# A helical minibinder on the surface of a DUF4426 protein

The surface covered by this binder combines a short helix, its flanking loops and the face of several neighboring strands. It belongs to a DUF4426 domain-containing protein from an Oceanospirillaceae bacterium, and it presents aromatic and aliphatic side chains alongside polar and acidic ones.

Target sequence: MTFLRSMLISTLASLAIFCSSTSYAEQMLETTDYQIHYNAFNTMMVIPEVAQALGFTRARNRALLNVSILDADTKQPMMAMVKGQRKNLLGQSYALEFQQVVEQGAIYYIAELRFSEAEMWKFDIQVQPDPHAPAIPLKFTQTFYIEQAN

Starting sequence of the 93-residue minibinder: SPISKEKFEELQEKALDALEPSFLRIVERIKKEIPNPQNQQIILALARHRFRKMLEIIESGDVEAFRETVEDLRENSPVLREVAEDILEEMDQ

Co-folded model of the target and the binder:
């Protein structure tokens, strides 16, 4: 009886952890000199008043991609040249237009992107904090889903 | 017709006085409505960046850039539309 109840509790905790993990997952590329953080979120996460004030398009098929670079030792934010493109499974390729945002101890590189339902994109981004060193390749795949109204 | 320096400075103050409370309201809304801490910080940084850029243009003394910024506020800020319309009308007097 005790073993079976403990097993059921562990199973329920695992399901909760799985759901929490999909909510809290953070993507990061670590190198000797840098930590490169990247995440995306749907523009529908931002309320209409704020999106309008910020001047980006709020839409169910649009996302913001953020790239941030930290010094690996000090964790201080760093400026970098950030360039890249994304390619879908049909081979269509689009440049990423990054806007630099520098505010109060943070440096963000933000691109707005448009997508179709369940569309998978391959990202090929070059990050160059030191202009006299080779760019660091940041490559990842992300699937995007059109936000549903409730 | 050219706008006088004194009148332009008056309109600059009018724009700044309207912008500050509107910006603070936007910051408060972001903190309330975006629960994920990382996404909240990114959106707050975007808001502060846009506000700072508008302040730089408004304070620059560039009359044409000021007009363009106020026109953008008229189009994209329901809260500030009436003040923006007043400023633009006064610029054309």
């Amino acid at each position: 009886m005790t073993f079976l109840r403990s097993m059921l509790i562990s199973t329920l905790a695992s399901l909760a952890i799985f759901c929490s993990s999909t909510s809290y997952a953070e993507q990061m590329l670590e190198t000797t000199d840098y930590q490169i953080h990247y995440n995306a979120f749907n523009t529908m996460m931002v309320i209409p008043e704020v999106a309008q004030a910020l001047g980006f398009t709020r839409a169910r098929n649009r996302a913001l991609l953020n790239v941030s670079i930290l010094d690996a030792d000090t964790k201080q934010p760093m400026m970098a040249m950030v360039k890249g493109q994304r390619k879908n499974l049909l081979g269509q390729s689009y440049a990423l237009e990054f806007q630099q945002v520098v505010e109060q101890g943070a440096i963000y590189y933000i691109a707005e992107l448009r997508f179709s339902e369940a569309e998978m994109w391959k990202f090929d981004i070059q990050v160059q904090p030191d202009p006299h060193a080779p760019a660091i390749p940041l490559k990842f795949t992300q699937t995007f889903y059109i936000e549903q109204a409730n | 017709s050219p706008i006088s320096k004194e009148k332009f400075e008056e309109l600059q103050e009018k724009a700044l006085d309207a912008l500050e409370p509107s910006f603070l309201r936007i910051v408060e809304r972001i903190k309330k409505e975006i629960p994920n801490p990382q996404n909240q910080q990114i959106i707050l940084a975007l808001a502060r960046h846009r506000f700072r850029k508008m302040l730089e243009i408004i304070e620059s003394g560039d009359v044409e850039a000021f007009r363009e910024t106020v026109e953008d506020l008229r189009e994209n800020s329901p809260v500030l539309r009436e003040v923006a319309e007043d400023i633009l009308e006064e610029m054309d007097q």

In the starting model, the binder's helix 2 lay across the target's strands, while helix 1 and the end of helix 3 met the region around the target's short helix. Each design below made one substitution in the current lead, meaning the best design up to that point, and was compared with it. All structures and binding changes came from computational predictions, and none was measured.

## The margins of the interface

When Ile34Met was applied to the binder, predicted binding stayed about flat. Ile34, in the loop after helix 1, had only grazed target Met45 and Val46. Methionine settled more firmly against Val46, but binder Asn39 lost its contact with target Met45 while small gains appeared elsewhere. The rearrangement brought no clear benefit, so isoleucine stayed.

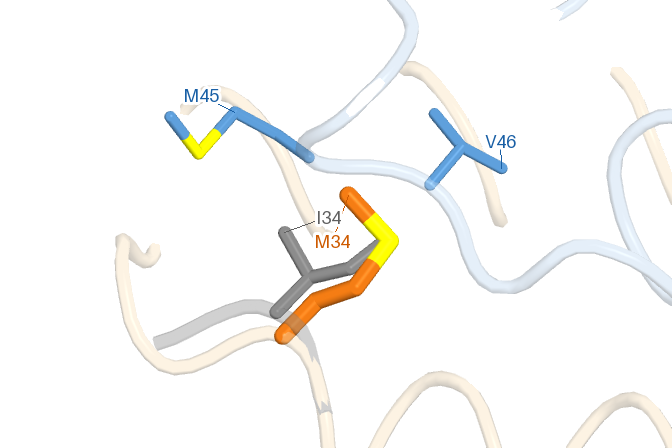
Ile34Met beside target Met45 and Val46, with the old side chain in gray, the new one in orange and target residues in blue. Here and below, any dashes link polar atoms that lie close in one sampled model; the description keeps to bonds found in a majority of the models.

The design carrying Glu75His roughly matched the current lead in modelled binding. At this helix 3 position, glutamate and histidine alike only brushed target Gln52. With so little contact, removing the negative charge probably had little to affect, and the starting sequence remained the current lead.

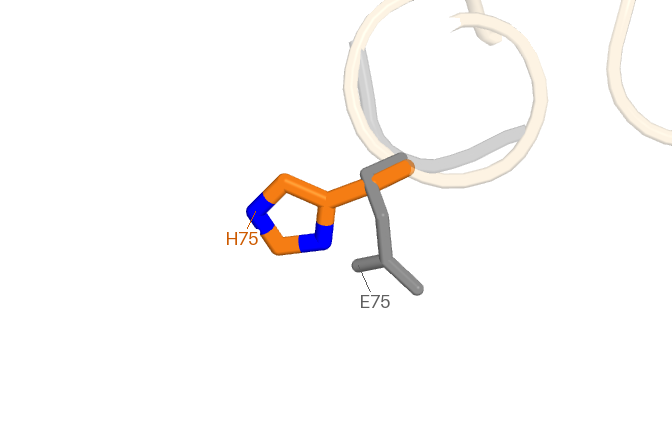
Glu75His on the binder, with no target residue close enough to be drawn.

Introducing Arg48Gln lowered predicted binding sharply. Arg48, on helix 2, had rested against target Glu103. Glutamine hydrogen-bonded to that glutamate, but the binder shifted its pose, and the new side chain also met target Ser10 and Ala13. Losing a positive charge beside an acidic residue may have cost more than a neutral hydrogen bond could repay.

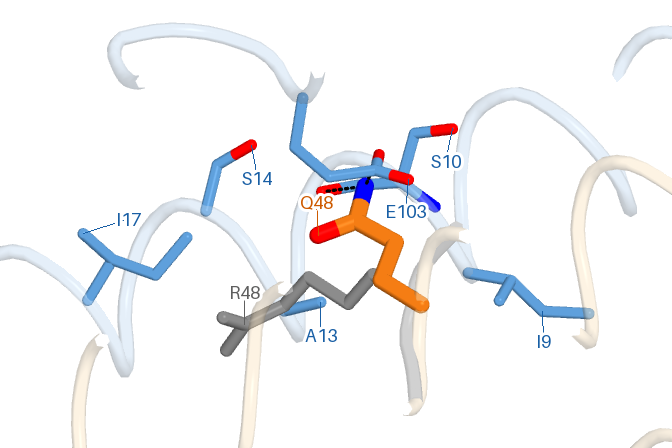
Arg48Gln with target Ile9, Ser10, Ala13, Ser14, Ile17 and Glu103.

## Helix 1 and the middle of helix 2

With Arg29Leu included, the binder was predicted to outbind the current lead. Arg29, on helix 1, had touched target Ile47 and formed a salt bridge with target Glu49. Leucine nestled against Ile47, Glu49 and Val50, while binder Arg25 took over the salt bridge and binder Glu75 gained a backbone hydrogen bond to target Gln52. The design apparently gained hydrophobic contact without giving up the charge pair, and Leu29 was carried forward.

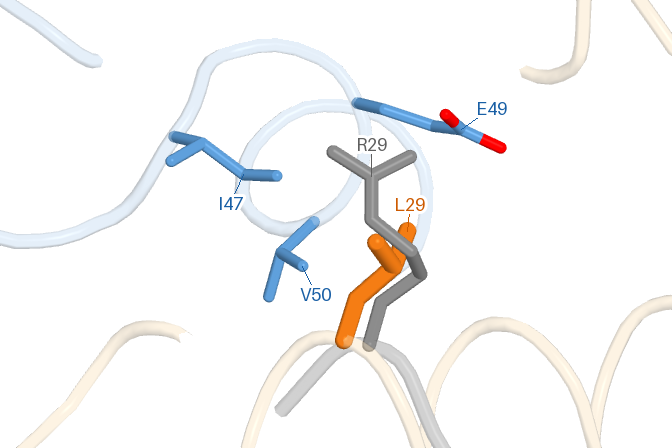
Arg29Leu beside target Ile47, Glu49 and Val50.

Applying Ile42Thr left computed binding about level. Ile42, on helix 2, had sat among target Phe41, Asn66, Tyr108 and Ile110. Threonine lost the tyrosine contact but kept the others and hydrogen-bonded to Asn66. Its branched shape and methyl group probably preserved enough of isoleucine's fit, though the substitution was not kept.

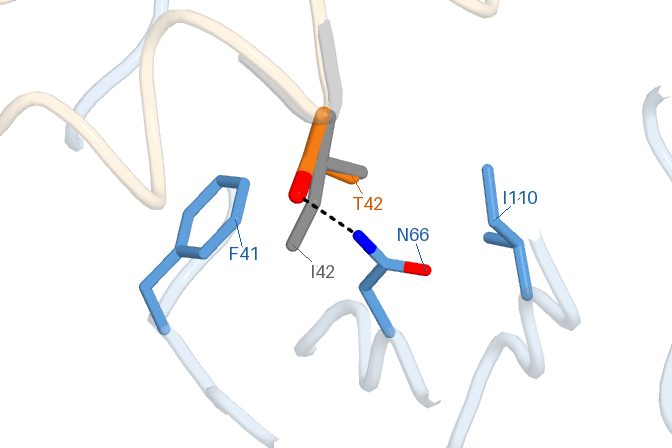
Ile42Thr with target Phe41, Asn66 and Ile110.

The binder carrying Ile42Asn fell far short of the current lead in predicted binding. Asparagine also hydrogen-bonded to target Asn66, and it stayed against Tyr108, but it let go of Phe41 and Ile110. Since threonine had kept those nonpolar contacts, they look like the important part of this position's job. The hydrogen bond did not seem able to replace them.

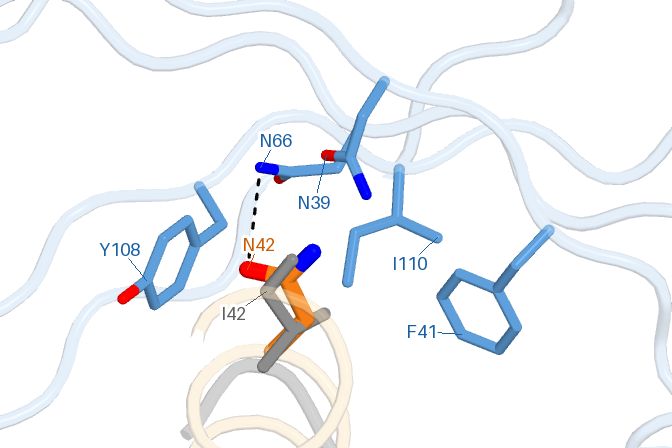
Ile42Asn among target Asn39, Phe41, Asn66, Tyr108 and Ile110.

Introducing Ile26Trp reduced modelled binding. Ile26, on helix 1, had lain against Glu49 and Ala53 of the target's short helix. Tryptophan retained only Ala53, and binder Leu29 also lost touch with target Glu49. The bulky ring may have kept the two helices from fitting closely together.

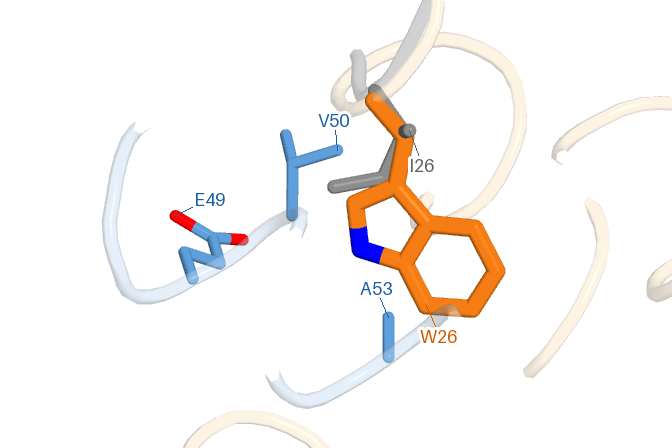
Ile26Trp near target Glu49, Val50 and Ala53.

With Leu46Ala in place, the binder tracked the current lead closely in predicted binding. Shortening this helix 2 side chain exchanged a contact with target Ile110 for one with target Leu54. Binder Ile43 also reached Leu54, and binder Gln38 hydrogen-bonded to target Glu26. Those adjustments may have offset the lost bulk, but the current lead kept its leucine.

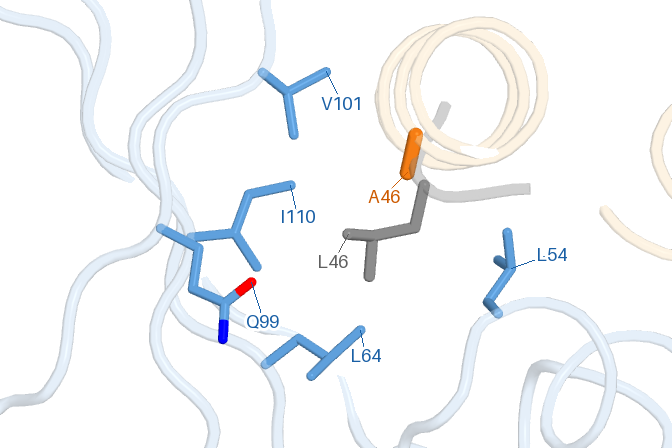
Leu46Ala with target Leu54, Leu64, Gln99, Val101 and Ile110.

## Around target Glu103 and Gln52

When Arg52Trp was applied, predicted binding went down. Arg52, on helix 2, had formed a salt bridge with target Glu103, whereas the uncharged tryptophan found no lasting partner on the target. Binder Arg48 picked up a salt bridge to Glu103, but binder His49 no longer lay closely against that residue. The replacement charge pair was apparently not enough.

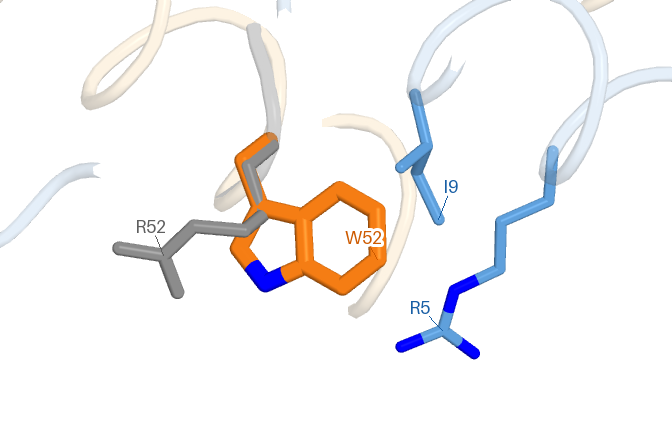
Arg52Trp with target Arg5 and Ile9.

The design bearing His49Glu underperformed the current lead in computed binding. His49, on helix 2, had contacted target Val101 and Glu103 and hydrogen-bonded to the latter. The new glutamate kept only Val101, and the salt bridge to Glu103 passed from binder Arg52 to Arg48. Repulsion between neighboring acids, together with the lost hydrogen bonding, is a plausible cause.

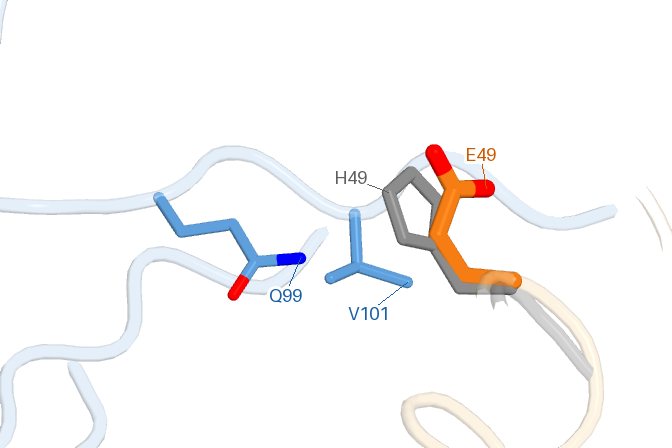
The binder's His49Glu substitution beside target Gln99 and Val101.

Introducing Asn76Ser left predicted binding essentially intact. Asn76, on helix 3, had leaned on target Gln52, and the smaller serine did the same. Either small polar residue seemed able to supply this contact, and the current lead was unchanged.

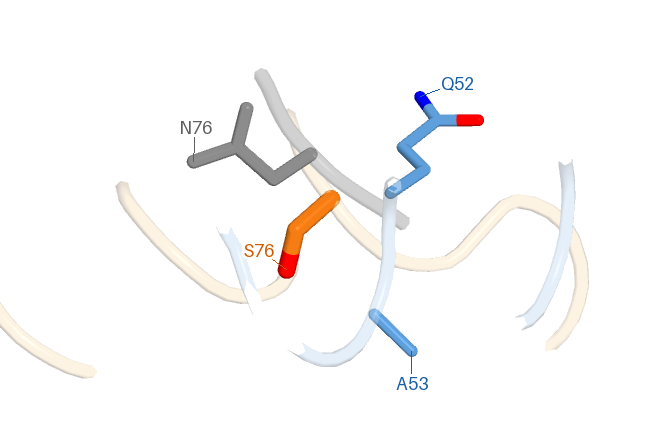
Asn76Ser next to target Gln52 and Ala53.

With Asn76Arg included, modelled binding stayed close to that of the current lead. The contact with target Gln52 became a backbone hydrogen bond, and binder Gln38 came up against target Asn39. Arginine found no salt bridge, which may explain why its added charge brought no advantage.

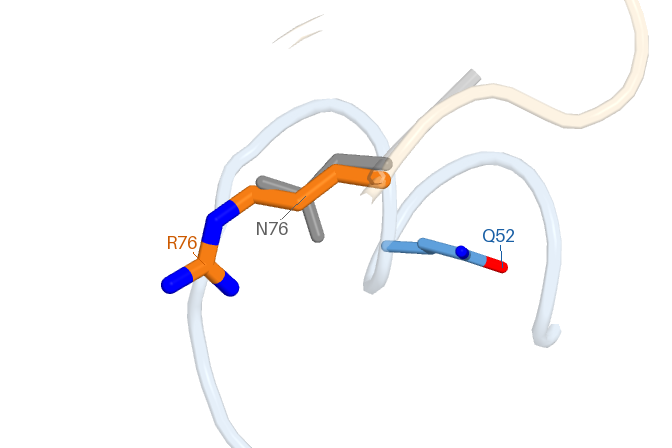
Asn76Arg next to target Gln52.

## The flanks of the hydrophobic center

Once Ile26Ser was applied, predicted binding dropped steeply. Serine gave up isoleucine's contacts with target Glu49 and Ala53 and only skimmed Val50. The change spread: binder Leu29 lost target Glu49 and Val50, and binder Leu46 moved from target Ile110 to Val101. Taken with the tryptophan result, this suggests that position 26 needs a medium-sized nonpolar side chain to seat helix 1.

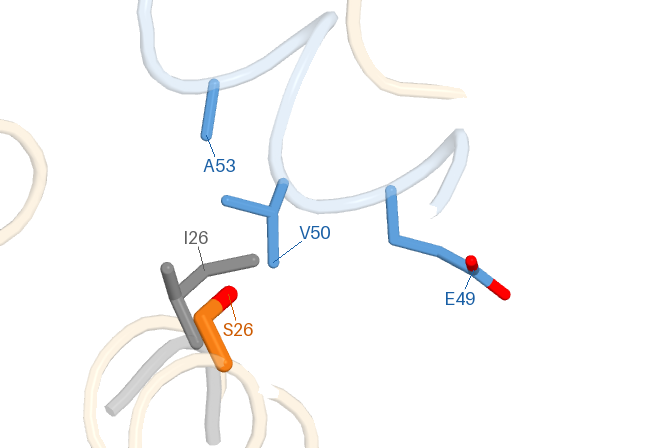
Ile26Ser near target Glu49, Val50 and Ala53.

The binder carrying Glu33Asn outperformed the current lead in predicted binding. Both residues, at the end of helix 1, rested against target Ile47, so the contacts did not explain the gain. Removing a negative charge near an acidic stretch of the target is one possible reason. Asn33 was carried forward alongside Leu29.

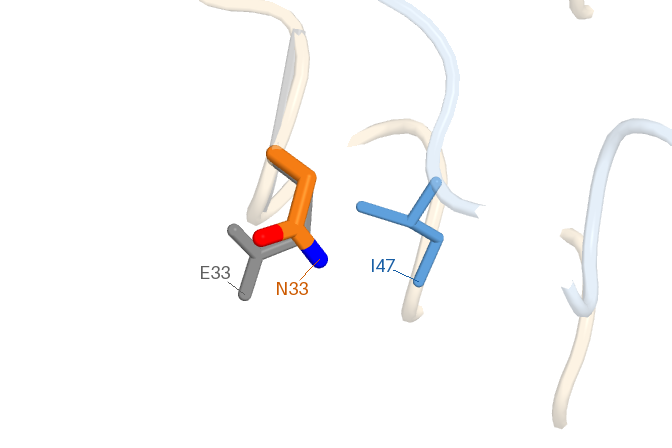
Glu33Asn beside target Ile47.

Introducing Leu29Pro cut computed binding severely. Leucine had covered target Ile47, Glu49 and Val50, while proline made no consistent contact with the target. Proline also lacks the backbone amide hydrogen that a helix relies on, so it may have distorted helix 1 as well as removing useful hydrophobic surface.

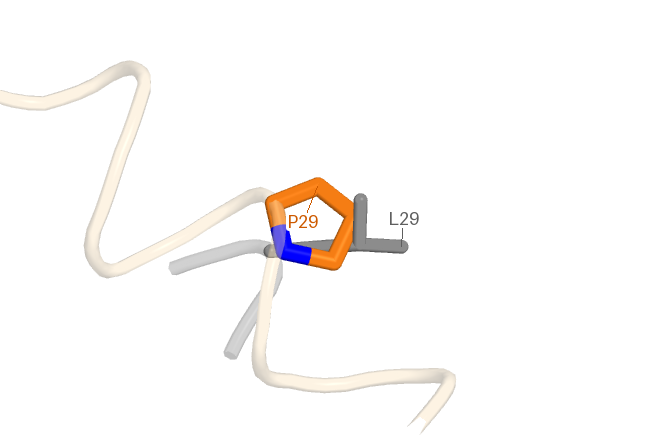
Leu29Pro on the binder, with no target residue near enough to be drawn.

With Arg48Lys in place, the design kept pace with the current lead in predicted binding. Lysine lay against target Glu103 just as arginine had. Set beside the large loss with glutamine, this suggests that a long, positively charged side chain mattered more here than arginine's particular shape. Arg48 was retained.

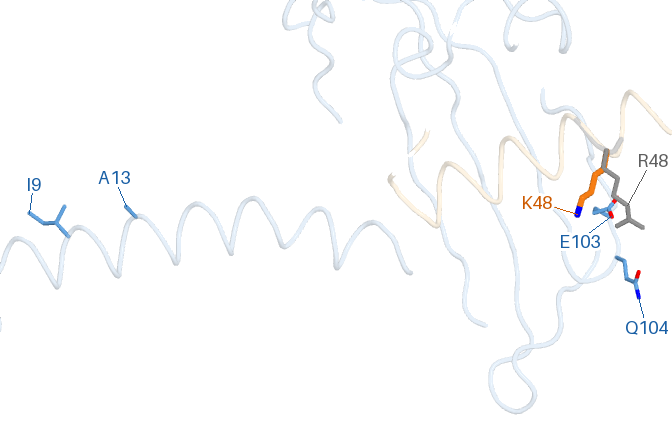
Arg48Lys with target Ile9, Ala13, Glu103 and Gln104.

When Asn76Met was applied, predicted binding went up. In the current lead, Asn76 had made a backbone hydrogen bond to target Gln52, whereas methionine rested on target Ala53. Binder Arg50 gave up its own close packing with Ala53 and gained a hydrogen bond to the backbone of target Leu54. A flexible nonpolar chain probably suited alanine's methyl group better than asparagine, serine or arginine had, and Met76 was kept.

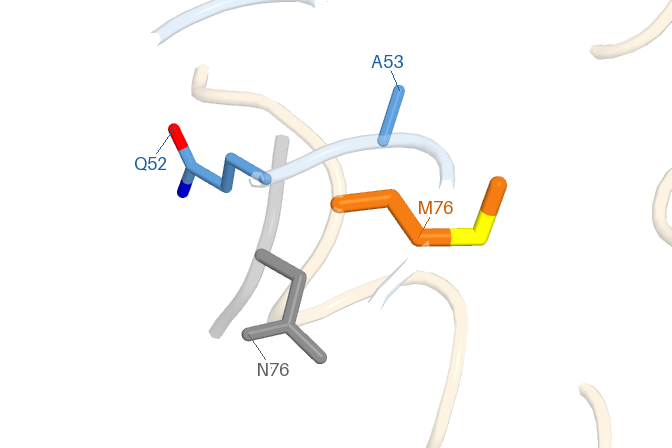
Asn76Met beside target Gln52 and Ala53.

## The interface as a whole

The best design overall was Arg29Leu/Glu33Asn/Asn76Met, which was predicted to bind far better than the starting sequence and had a confidently modelled interface.

Final sequence: SPISKEKFEELQEKALDALEPSFLRIVELIKKNIPNPQNQQIILALARHRFRKMLEIIESGDVEAFRETVEDLREMSPVLREVAEDILEEMDQ

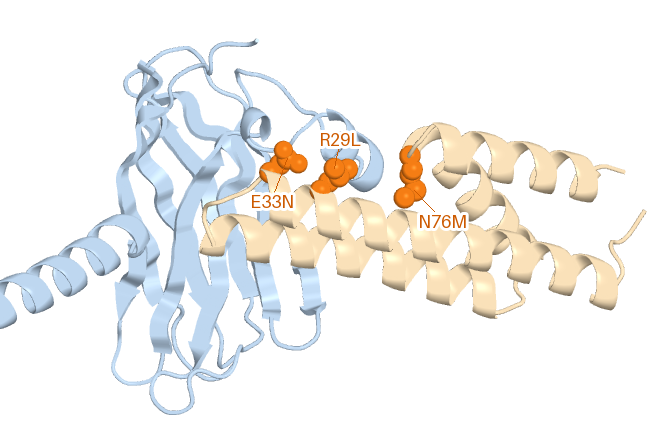
The whole final complex, with the target in pale blue, the binder in pale orange and the side chains that differ from the start as orange spheres.

Around the target's short helix, the predictions favor well-fitted nonpolar side chains on the binder: isoleucine at 26, leucine at 29 and methionine at 76, with Arg25 nearby to pair with target Glu49. They also prefer asparagine to glutamate at 33, for reasons that remain unclear. Over the strands, binder position 42 should stay in contact with target Phe41 and Ile110, as both isoleucine and threonine did. Target Glu103 calls for polar partners, namely arginine or lysine at 48, histidine at 49 and arginine at 52.

Binder positions 34, 46 and 75 each tolerated the one alternative tried. The predictions argue against a very bulky or small polar residue at 26, proline at 29, asparagine at 42, and either removing positive charge or adding negative charge beside target Glu103.